Client: The target is late endosomal/lysosomal adaptor and MAPK and MTOR activator 5 from Pezizales, possibly one domain of it, and the binder is a nanobody.

Target sequence: MDPSAITRFLDGVMASPSVSGAILINAQDGLCLGATGKAREDDAPQLLVASRKACDQDGVGCVQIRGGKVSLQLGEKVLVGVFKDV

Starting nanobody: QVQLVESGGGLVQAGGSLRLSCAASGYDFTILTAGWFRQAPGKEREGVAAMLVEYDFTLYADSVKGRFTISRDKGKNTVYLQMDSLKPEDTATYYCAADVRDPGGRESQHWGQGTQVTVSS

Here is the predicted structure of the unmutated complex.
């Protein structure tokens, strides 16, 4: 995936009032493919590890990092984390 | 030069369904991402649904999860938004957007003109 397309995908995720950050992670090697807002590239390892226990059979989960909630959606090839302000 | 054209909007009663289509046309291109956005009068445009084509991955705004489904027909270069259990709050102009790559490897983002969805109570 080209960096421009990833950036535009994440910007689309950020176009929601409740979203304060988004991160896309390669689920196979844990490499951060992109991060915006309050998400940091170095959040990727922790989120991937957490997703293995926090996500259900449909790949959906929620975790807390740095005092905030992150909604997770784990696919076969990628993991998306969505940071939300409450 | 890729063009996106939305269709399928209209007036529907609350609880009803609509299927929006986004037809992508042009010469020899690959869709990398696709998404649906909406904007109601007096409000900021918001993301509704998105797709990463290479990864077969879809994501939805919380307000539409379980009611809307984004999908794609590879053979027609068409992206769909199935909208079920519609609410008056879903009333907006709906736009599709896509990132595409040409055979030379250049990427470009394209937007459709928008299609109106009005949900009456």
């Amino acid at each position: 995936m080209d960096p421009s397309a990833i950036t535009r995908f994440l910007d689309g995720v950020m176009a929601s009032p409740s979203v304060s950050g988004a991160i896309l992670i390669n689920a196979q090697d844990g490499l951060c493919l992109g991060a915006t807002g309050k998400a940091r590239e170095d959040d990727a390892p922790q989120l991937l590890v957490a997703s293995r226990k926090a996500c259900d059979q449909d790949g959906v989960g929620c975790v807390q990092i740095r005092g905030g909630k992150v909604s997770l959606q784990l696919g076969e090839k990628v993991l998306v984390g969505v940071f939300k302000d409450v | 030069q890729v063009q996106l054209v939305e269709s399928g909007g209209g007036l529907v009663q609350a609880g009803g369904s609509l299927r929006l289509s986004c037809a992508a046309s042009g010469y020899d291109f690959t869709i990398l991402t696709a998404g649906w956005f909406r904007q109601a009068p007096g409000k900021e445009r918001e993301g509704v649904a998105a797709m990463l084509v290479e990864y077969d991955f879809t994501l939805y705004a919380d307000s539409v999860k379980g009611r809307f489904t984004i999908s794609r027909d590879k053979g027609k270069n068409t992206v769909y938004l199935q909208m079920d259990s519609l609410k008056p709050e879903d009333t907006a102009t709906y736009y599709c957007a896509a990132d595409v790559r040409d055979p030379g490897g250049r990427e470009s983002q394209h937007w459709g003109q928008g299609t109106q969805v009005t949900v009456s109570s």

What is the site like?

Consultant: Target helices supply Ala5, Arg8, Phe9 and Val13, and strands add Val78, Val80 and Val82, giving a largely hydrophobic surface with some charges. All structures and binding effects here come from a prediction model's assessment of the interface, not from measurement. Numbering is sequential along each chain, with no antibody scheme.

Client: The first trial pairs p.Tyr55Asp in the binder's CDR2 loop with p.Gln109Leu in CDR3. What happens?

Consultant: Predicted binding is greatly reduced. Binder Tyr55 starts against target Met1, Lys77 and Val78, and Gln109 against target Arg8. The variant cannot be placed reliably, so its contacts are unknown and neither swap can be singled out.

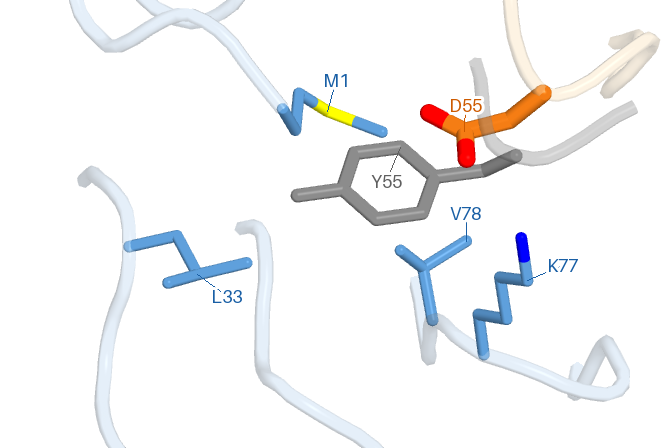
Binder p.Tyr55Asp, with the old side chain gray, the new one orange, and target Met1, Leu33, Lys77 and Val78 blue. Each close-up shows one of several predicted models, with close polar atoms joined by dashes; the discussion ignores those that don't recur across predictions.

Client: What about p.Leu52Met with p.Phe57Ile, both in CDR2?

Consultant: That pair is predicted to bind far more weakly. Binder Leu52 originally meets target Met1, Phe9 and Leu24, while Phe57 covers target Gln73, Gly75, Val78 and Val80. No dependable arrangement emerges afterward. Both replacements are hydrophobic, so shape may matter too.

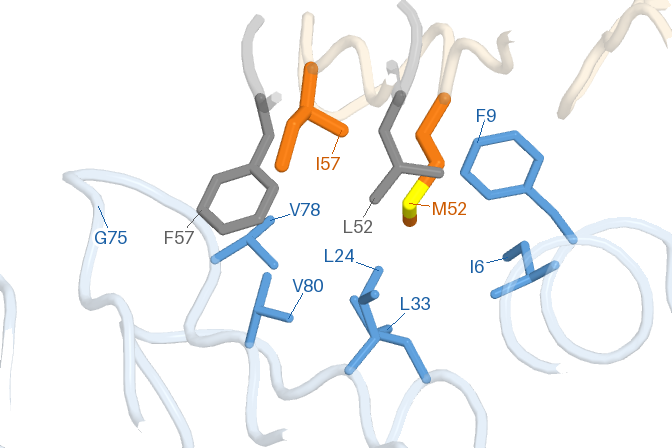
Binder p.Leu52Met and p.Phe57Ile near target Phe9, Leu24, Val78 and Val80.

Client: And p.Asp99Gln with p.Glu107Arg in CDR3?

Consultant: Predicted binding drops sharply. Both original binder residues form salt bridges with target Arg8. Removing their negative charges and adding a positive one plausibly spoils that pairing, though the new geometry is too uncertain to tell.

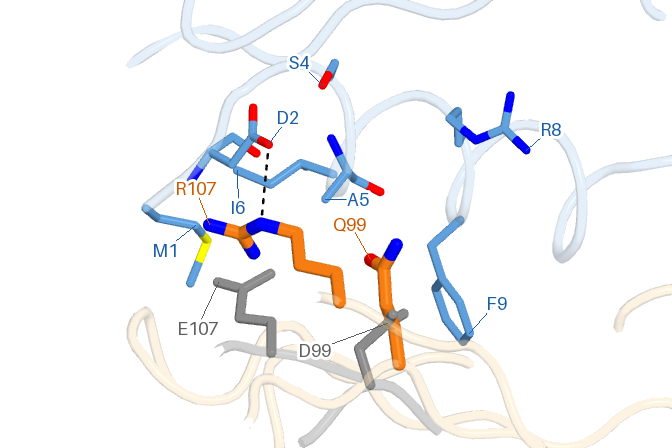
Binder p.Asp99Gln and p.Glu107Arg near target Asp2, Ser4, Ala5 and Arg8.

Client: How do p.Leu52Pro and p.Thr58Val fare in CDR2?

Consultant: Much weaker binding is predicted, with no trustworthy placement. Beforehand, binder Leu52 sits among hydrophobic target residues and the backbone of Thr58 hydrogen-bonds to target Gln73. Proline might distort the loop, but the swaps are not separated.

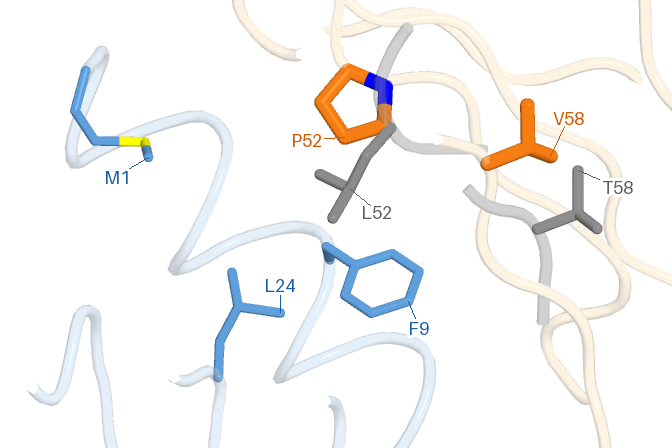
Binder p.Leu52Pro and p.Thr58Val with target Met1, Phe9 and Leu24.

Client: What do the CDR2 neighbours p.Glu54Gln and p.Tyr55Leu do?

Consultant: They reduce predicted binding severely. Binder Glu54 starts with a hydrogen bond to the backbone of target Met1, a residue that the Tyr55 side chain also touches. The altered complex is too uncertain to show what survives.

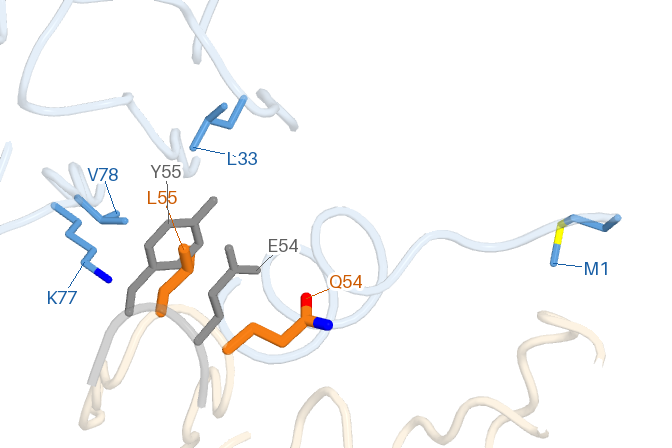
Binder p.Glu54Gln and p.Tyr55Leu beside target Met1, Lys77 and Val78.

Client: And p.Tyr55Ser alone?

Consultant: It is predicted to bind much more weakly, and finds no convincing position on the target. In this background, the binder seems to need tyrosine's broad contact with target Met1, Lys77 and Val78.

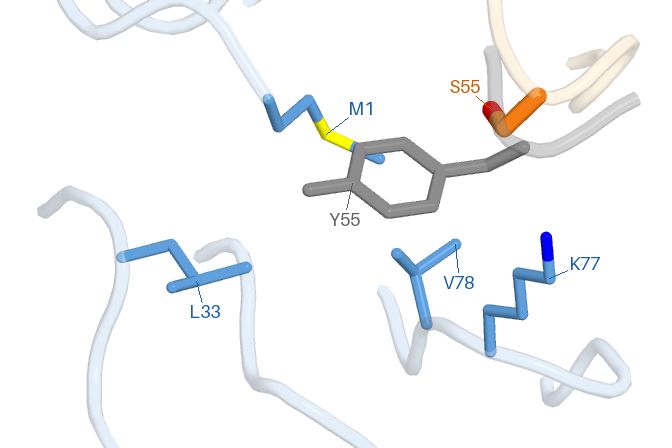
Binder p.Tyr55Ser beside target Met1, Leu33, Lys77 and Val78.

Client: What about p.Leu52Lys alone?

Consultant: Predicted binding is greatly reduced, so the starting sequence remains the working design. The new contacts cannot be determined, but a charge is probably costly where binder Leu52 nestles against target Phe9 and Leu24.

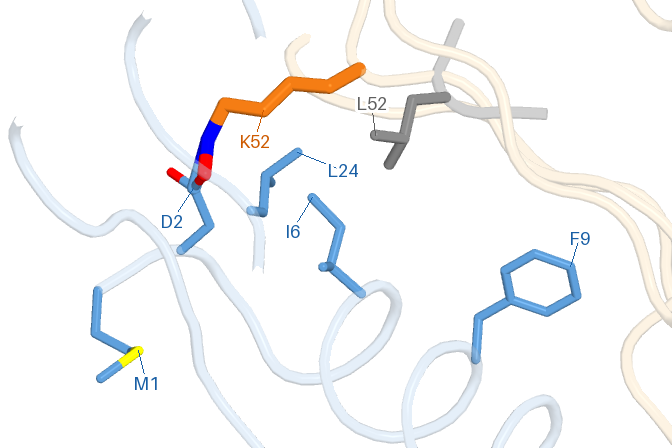
Binder p.Leu52Lys near target Met1, Phe9 and Leu24.

Client: How does p.Leu59Phe in CDR2 do?

Consultant: Predicted binding is improved, and this becomes the working design. Binder Phe59 keeps leucine's contacts with target Phe9, Val13, Gln73 and Val80, and also reaches Val82. The larger ring probably fills this hydrophobic patch more fully. Elsewhere, binder Arg101 gains a salt bridge with target Asp2, while binder Thr33 leaves target Ala5.

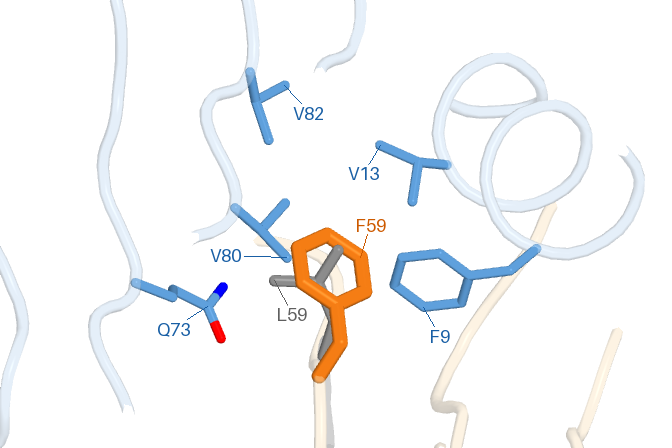
Binder p.Leu59Phe among target Phe9, Val13, Gln73, Val80 and Val82.

Client: With Phe59 in place, what does p.Tyr55Ser do?

Consultant: It weakens predicted binding greatly. Tyrosine rests against target Met1, Leu33, Lys77 and Val78, whereas serine only grazes Met1 and Lys77. Binder Glu54 also loses its hydrogen bond to target Met1, suggesting that this part of the loop loses support.

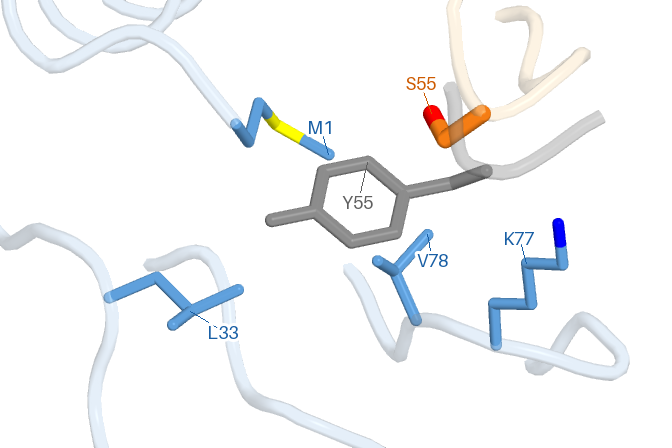
Binder p.Tyr55Ser with target Met1, Leu33, Lys77 and Val78.

Client: What of p.Thr33Ile in CDR1 with p.Phe57Val in CDR2?

Consultant: The pair is predicted to bind far more weakly. Binder residue 33 trades target Met1 for Ala5, Arg8 and Phe9. The smaller binder Val57 keeps target Val78 and Val80 but loses Gln73 and Gly75, and binder Phe59 loses target Phe9. Poorer CDR2 packing may contribute, though either swap could cause it.

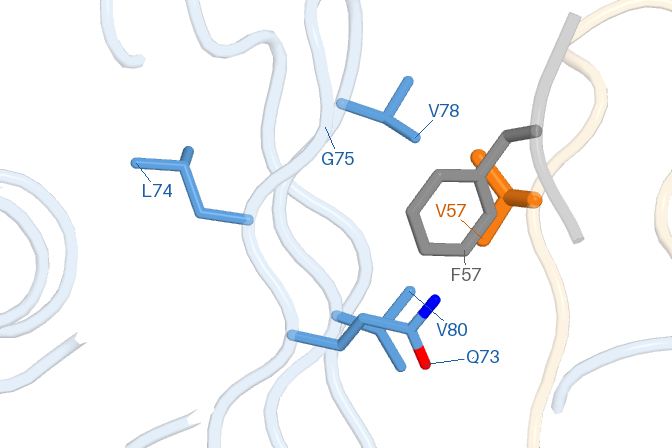
Binder p.Phe57Val near target Gln73, Gly75, Val78 and Val80.

Client: And p.Leu52Ala with p.Glu54Gln?

Consultant: Predicted binding falls steeply. Binder Ala52 retains target Phe9 but no longer reaches Met1 or Leu24, and binder Phe59 loses target Phe9 and Val80. Binder Gln54 preserves the hydrogen bond to target Met1, so alanine's small size is the likelier cause, although that is an inference.

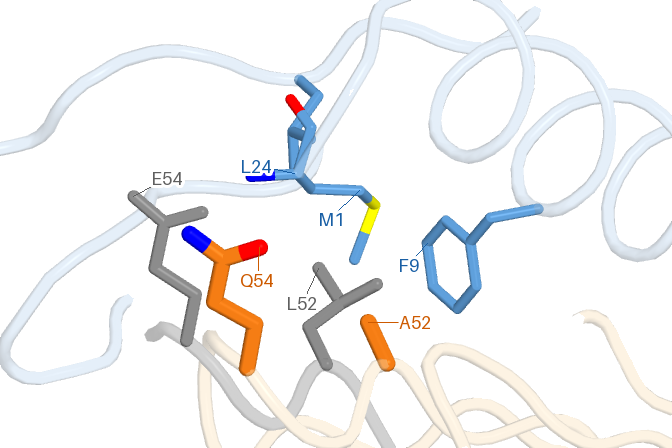
Binder p.Leu52Ala and p.Glu54Gln beside target Met1, Phe9 and Leu24.

Client: What happens with p.Phe57Gln in CDR2 and p.Gln109Tyr in CDR3?

Consultant: This variant is predicted to bind more tightly, and both swaps enter the working design. Binder Gln57 holds target Val78 and Val80 while giving up Gln73 and Gly75. Binder Tyr109 lies against target Arg8 as glutamine does, but an aromatic ring may suit arginine's flat, charged group better. Binder Thr33 gains a hydrogen bond to the backbone of target Ala5, while binder Leu52 loses target Met1 and Leu24. This trial alone cannot divide the credit.

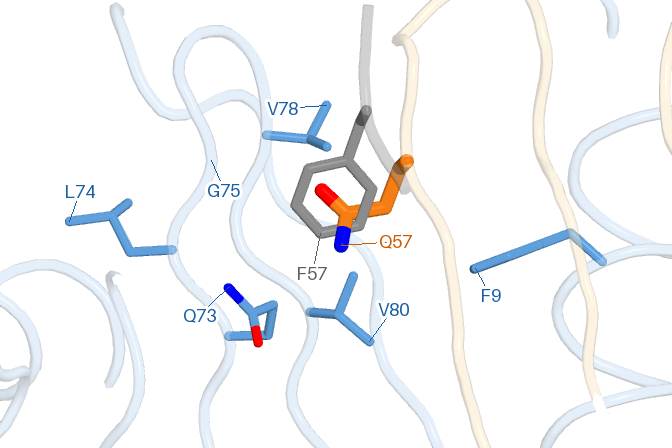
Binder p.Phe57Gln near target Gln73, Gly75, Val78 and Val80.

Client: Does p.Thr30Ile in CDR1 change anything?

Consultant: Predicted binding is essentially unchanged, and the swap is not kept. Neither side chain makes lasting contact with the target, which probably explains the indifference, although binder Tyr55 picks up target Met1.

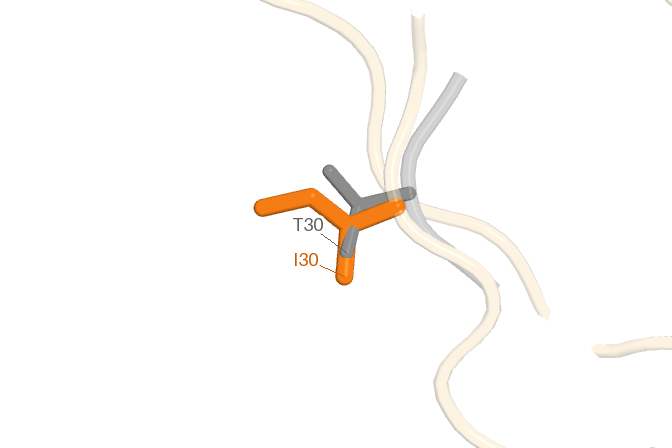
Binder p.Thr30Ile, with no target residue close enough to draw.

Client: What about p.Tyr55Ser together with p.Thr58Val?

Consultant: Predicted binding is improved, and the working design takes both. Binder Ser55 keeps target Lys77 and Val78 but loses Leu33. Binder Thr58 only brushes target Phe9, and Val58 brushes target Phe9 and Gln73. Binder Leu52 and Glu54 gain packing against target Met1, though Glu54 loses its hydrogen bond there, and binder Leu32 meets target Asp2.

Serine is costly in the earlier backgrounds, so context evidently matters. Binder Val58, Gln57 or Tyr109 may let the loop settle differently, but the contacts do not clearly explain the gain.

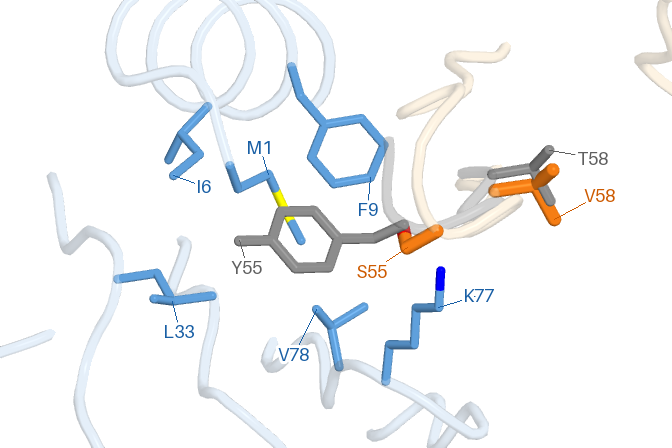
Binder p.Tyr55Ser and p.Thr58Val with target Met1, Phe9, Lys77 and Val78.

Client: How does p.Ser55Tyr with p.Tyr109Arg compare?

Consultant: It is predicted to bind much more weakly. Binder Tyr55 touches target Lys77 and Val78 just as serine does, while binder Arg109 hardly reaches target Arg8, plausibly because like charges repel. Binder Thr33 loses its hydrogen bond to target Ala5, although binder Asp99 gains a salt bridge with target Arg8. Either swap may contribute.

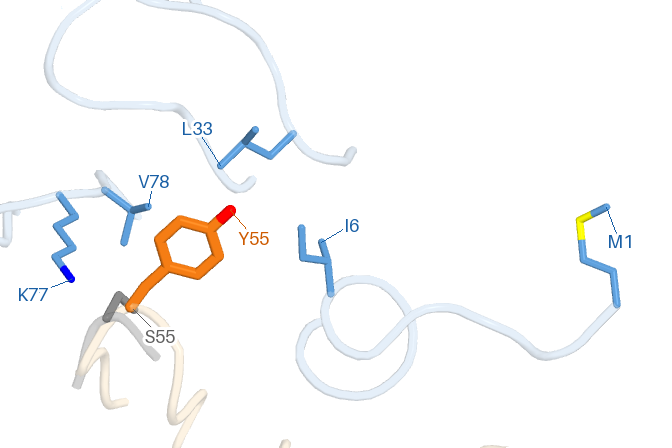
Binder p.Ser55Tyr near target Met1, Leu33, Lys77 and Val78.

Client: And p.Thr33Gln in CDR1?

Consultant: Predicted binding stays about the same, so the working design keeps threonine. Glutamine still lies against target Ala5, Arg8 and Phe9 but lacks the hydrogen bond to the Ala5 backbone, suggesting that this bond is dispensable.

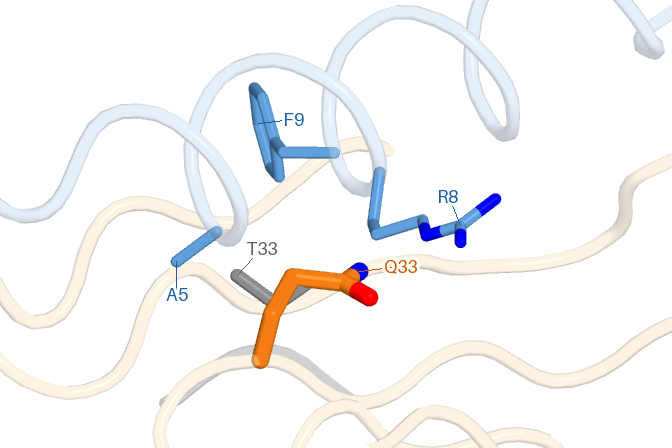
Binder p.Thr33Gln beside target Ala5, Arg8 and Phe9.

Client: What does p.Tyr109Gln do alone?

Consultant: Predicted binding is greatly reduced, and tyrosine stays. Binder Gln109 still touches target Arg8 and even adds a hydrogen bond to it, yet that apparently cannot replace an aromatic face against arginine. This trial isolates the value of Tyr109 in this background and suggests that it contributes to the earlier paired gain.

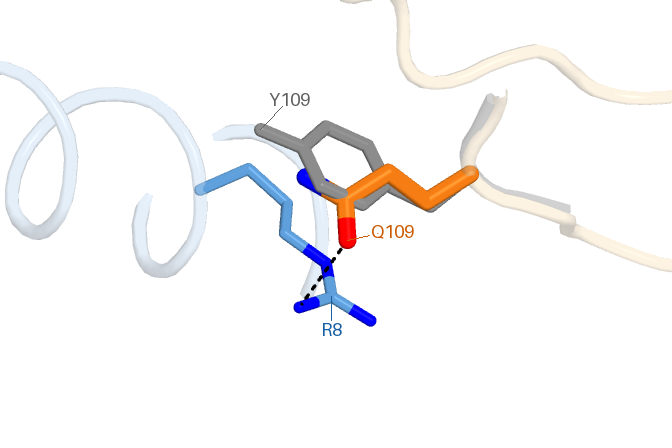
Binder p.Tyr109Gln beside target Arg8.

Client: Which design is best overall?

Consultant: The one carrying p.Tyr55Ser, p.Phe57Gln, p.Thr58Val, p.Leu59Phe and p.Gln109Tyr. It is predicted to bind far more tightly than the start, with a confidently modelled interface.

Final sequence: QVQLVESGGGLVQAGGSLRLSCAASGYDFTILTAGWFRQAPGKEREGVAAMLVESDQVFYADSVKGRFTISRDKGKNTVYLQMDSLKPEDTATYYCAADVRDPGGRESYHWGQGTQVTVSS

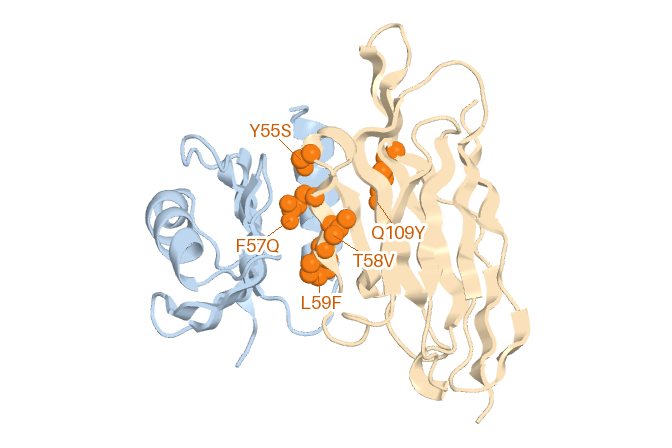
The whole final complex, with the target pale blue, the binder pale orange and side chains that differ from the start as orange spheres.

Client: So what does this target want from a binder?

Consultant: The predictions favor aromatic side chains at binder positions 59 and 109: phenylalanine against target Phe9, Val13 and Val82, and tyrosine against target Arg8. Single swaps support both. They also favor keeping binder Leu52 against target Met1 and Phe9, since every variant replacing it fares poorly, though only lysine is tried alone.

Near target Lys77, Val78 and Val80, polar binder Ser55 and Gln57 are accommodated alongside Val58 and Tyr109, so those residues are best carried together. The modelled interface also retains a backbone hydrogen bond from binder Gly47 to target Ala15 and a salt bridge from binder Asp62 to target Lys84, both untested. Binder positions 30 and 33 show some latitude.

The predictions argue against lysine at binder position 52, giving up the ring at 109, replacing the acidic pair at 99 and 107 with neutral and positive residues, and shrinking Tyr55 without the accompanying swaps.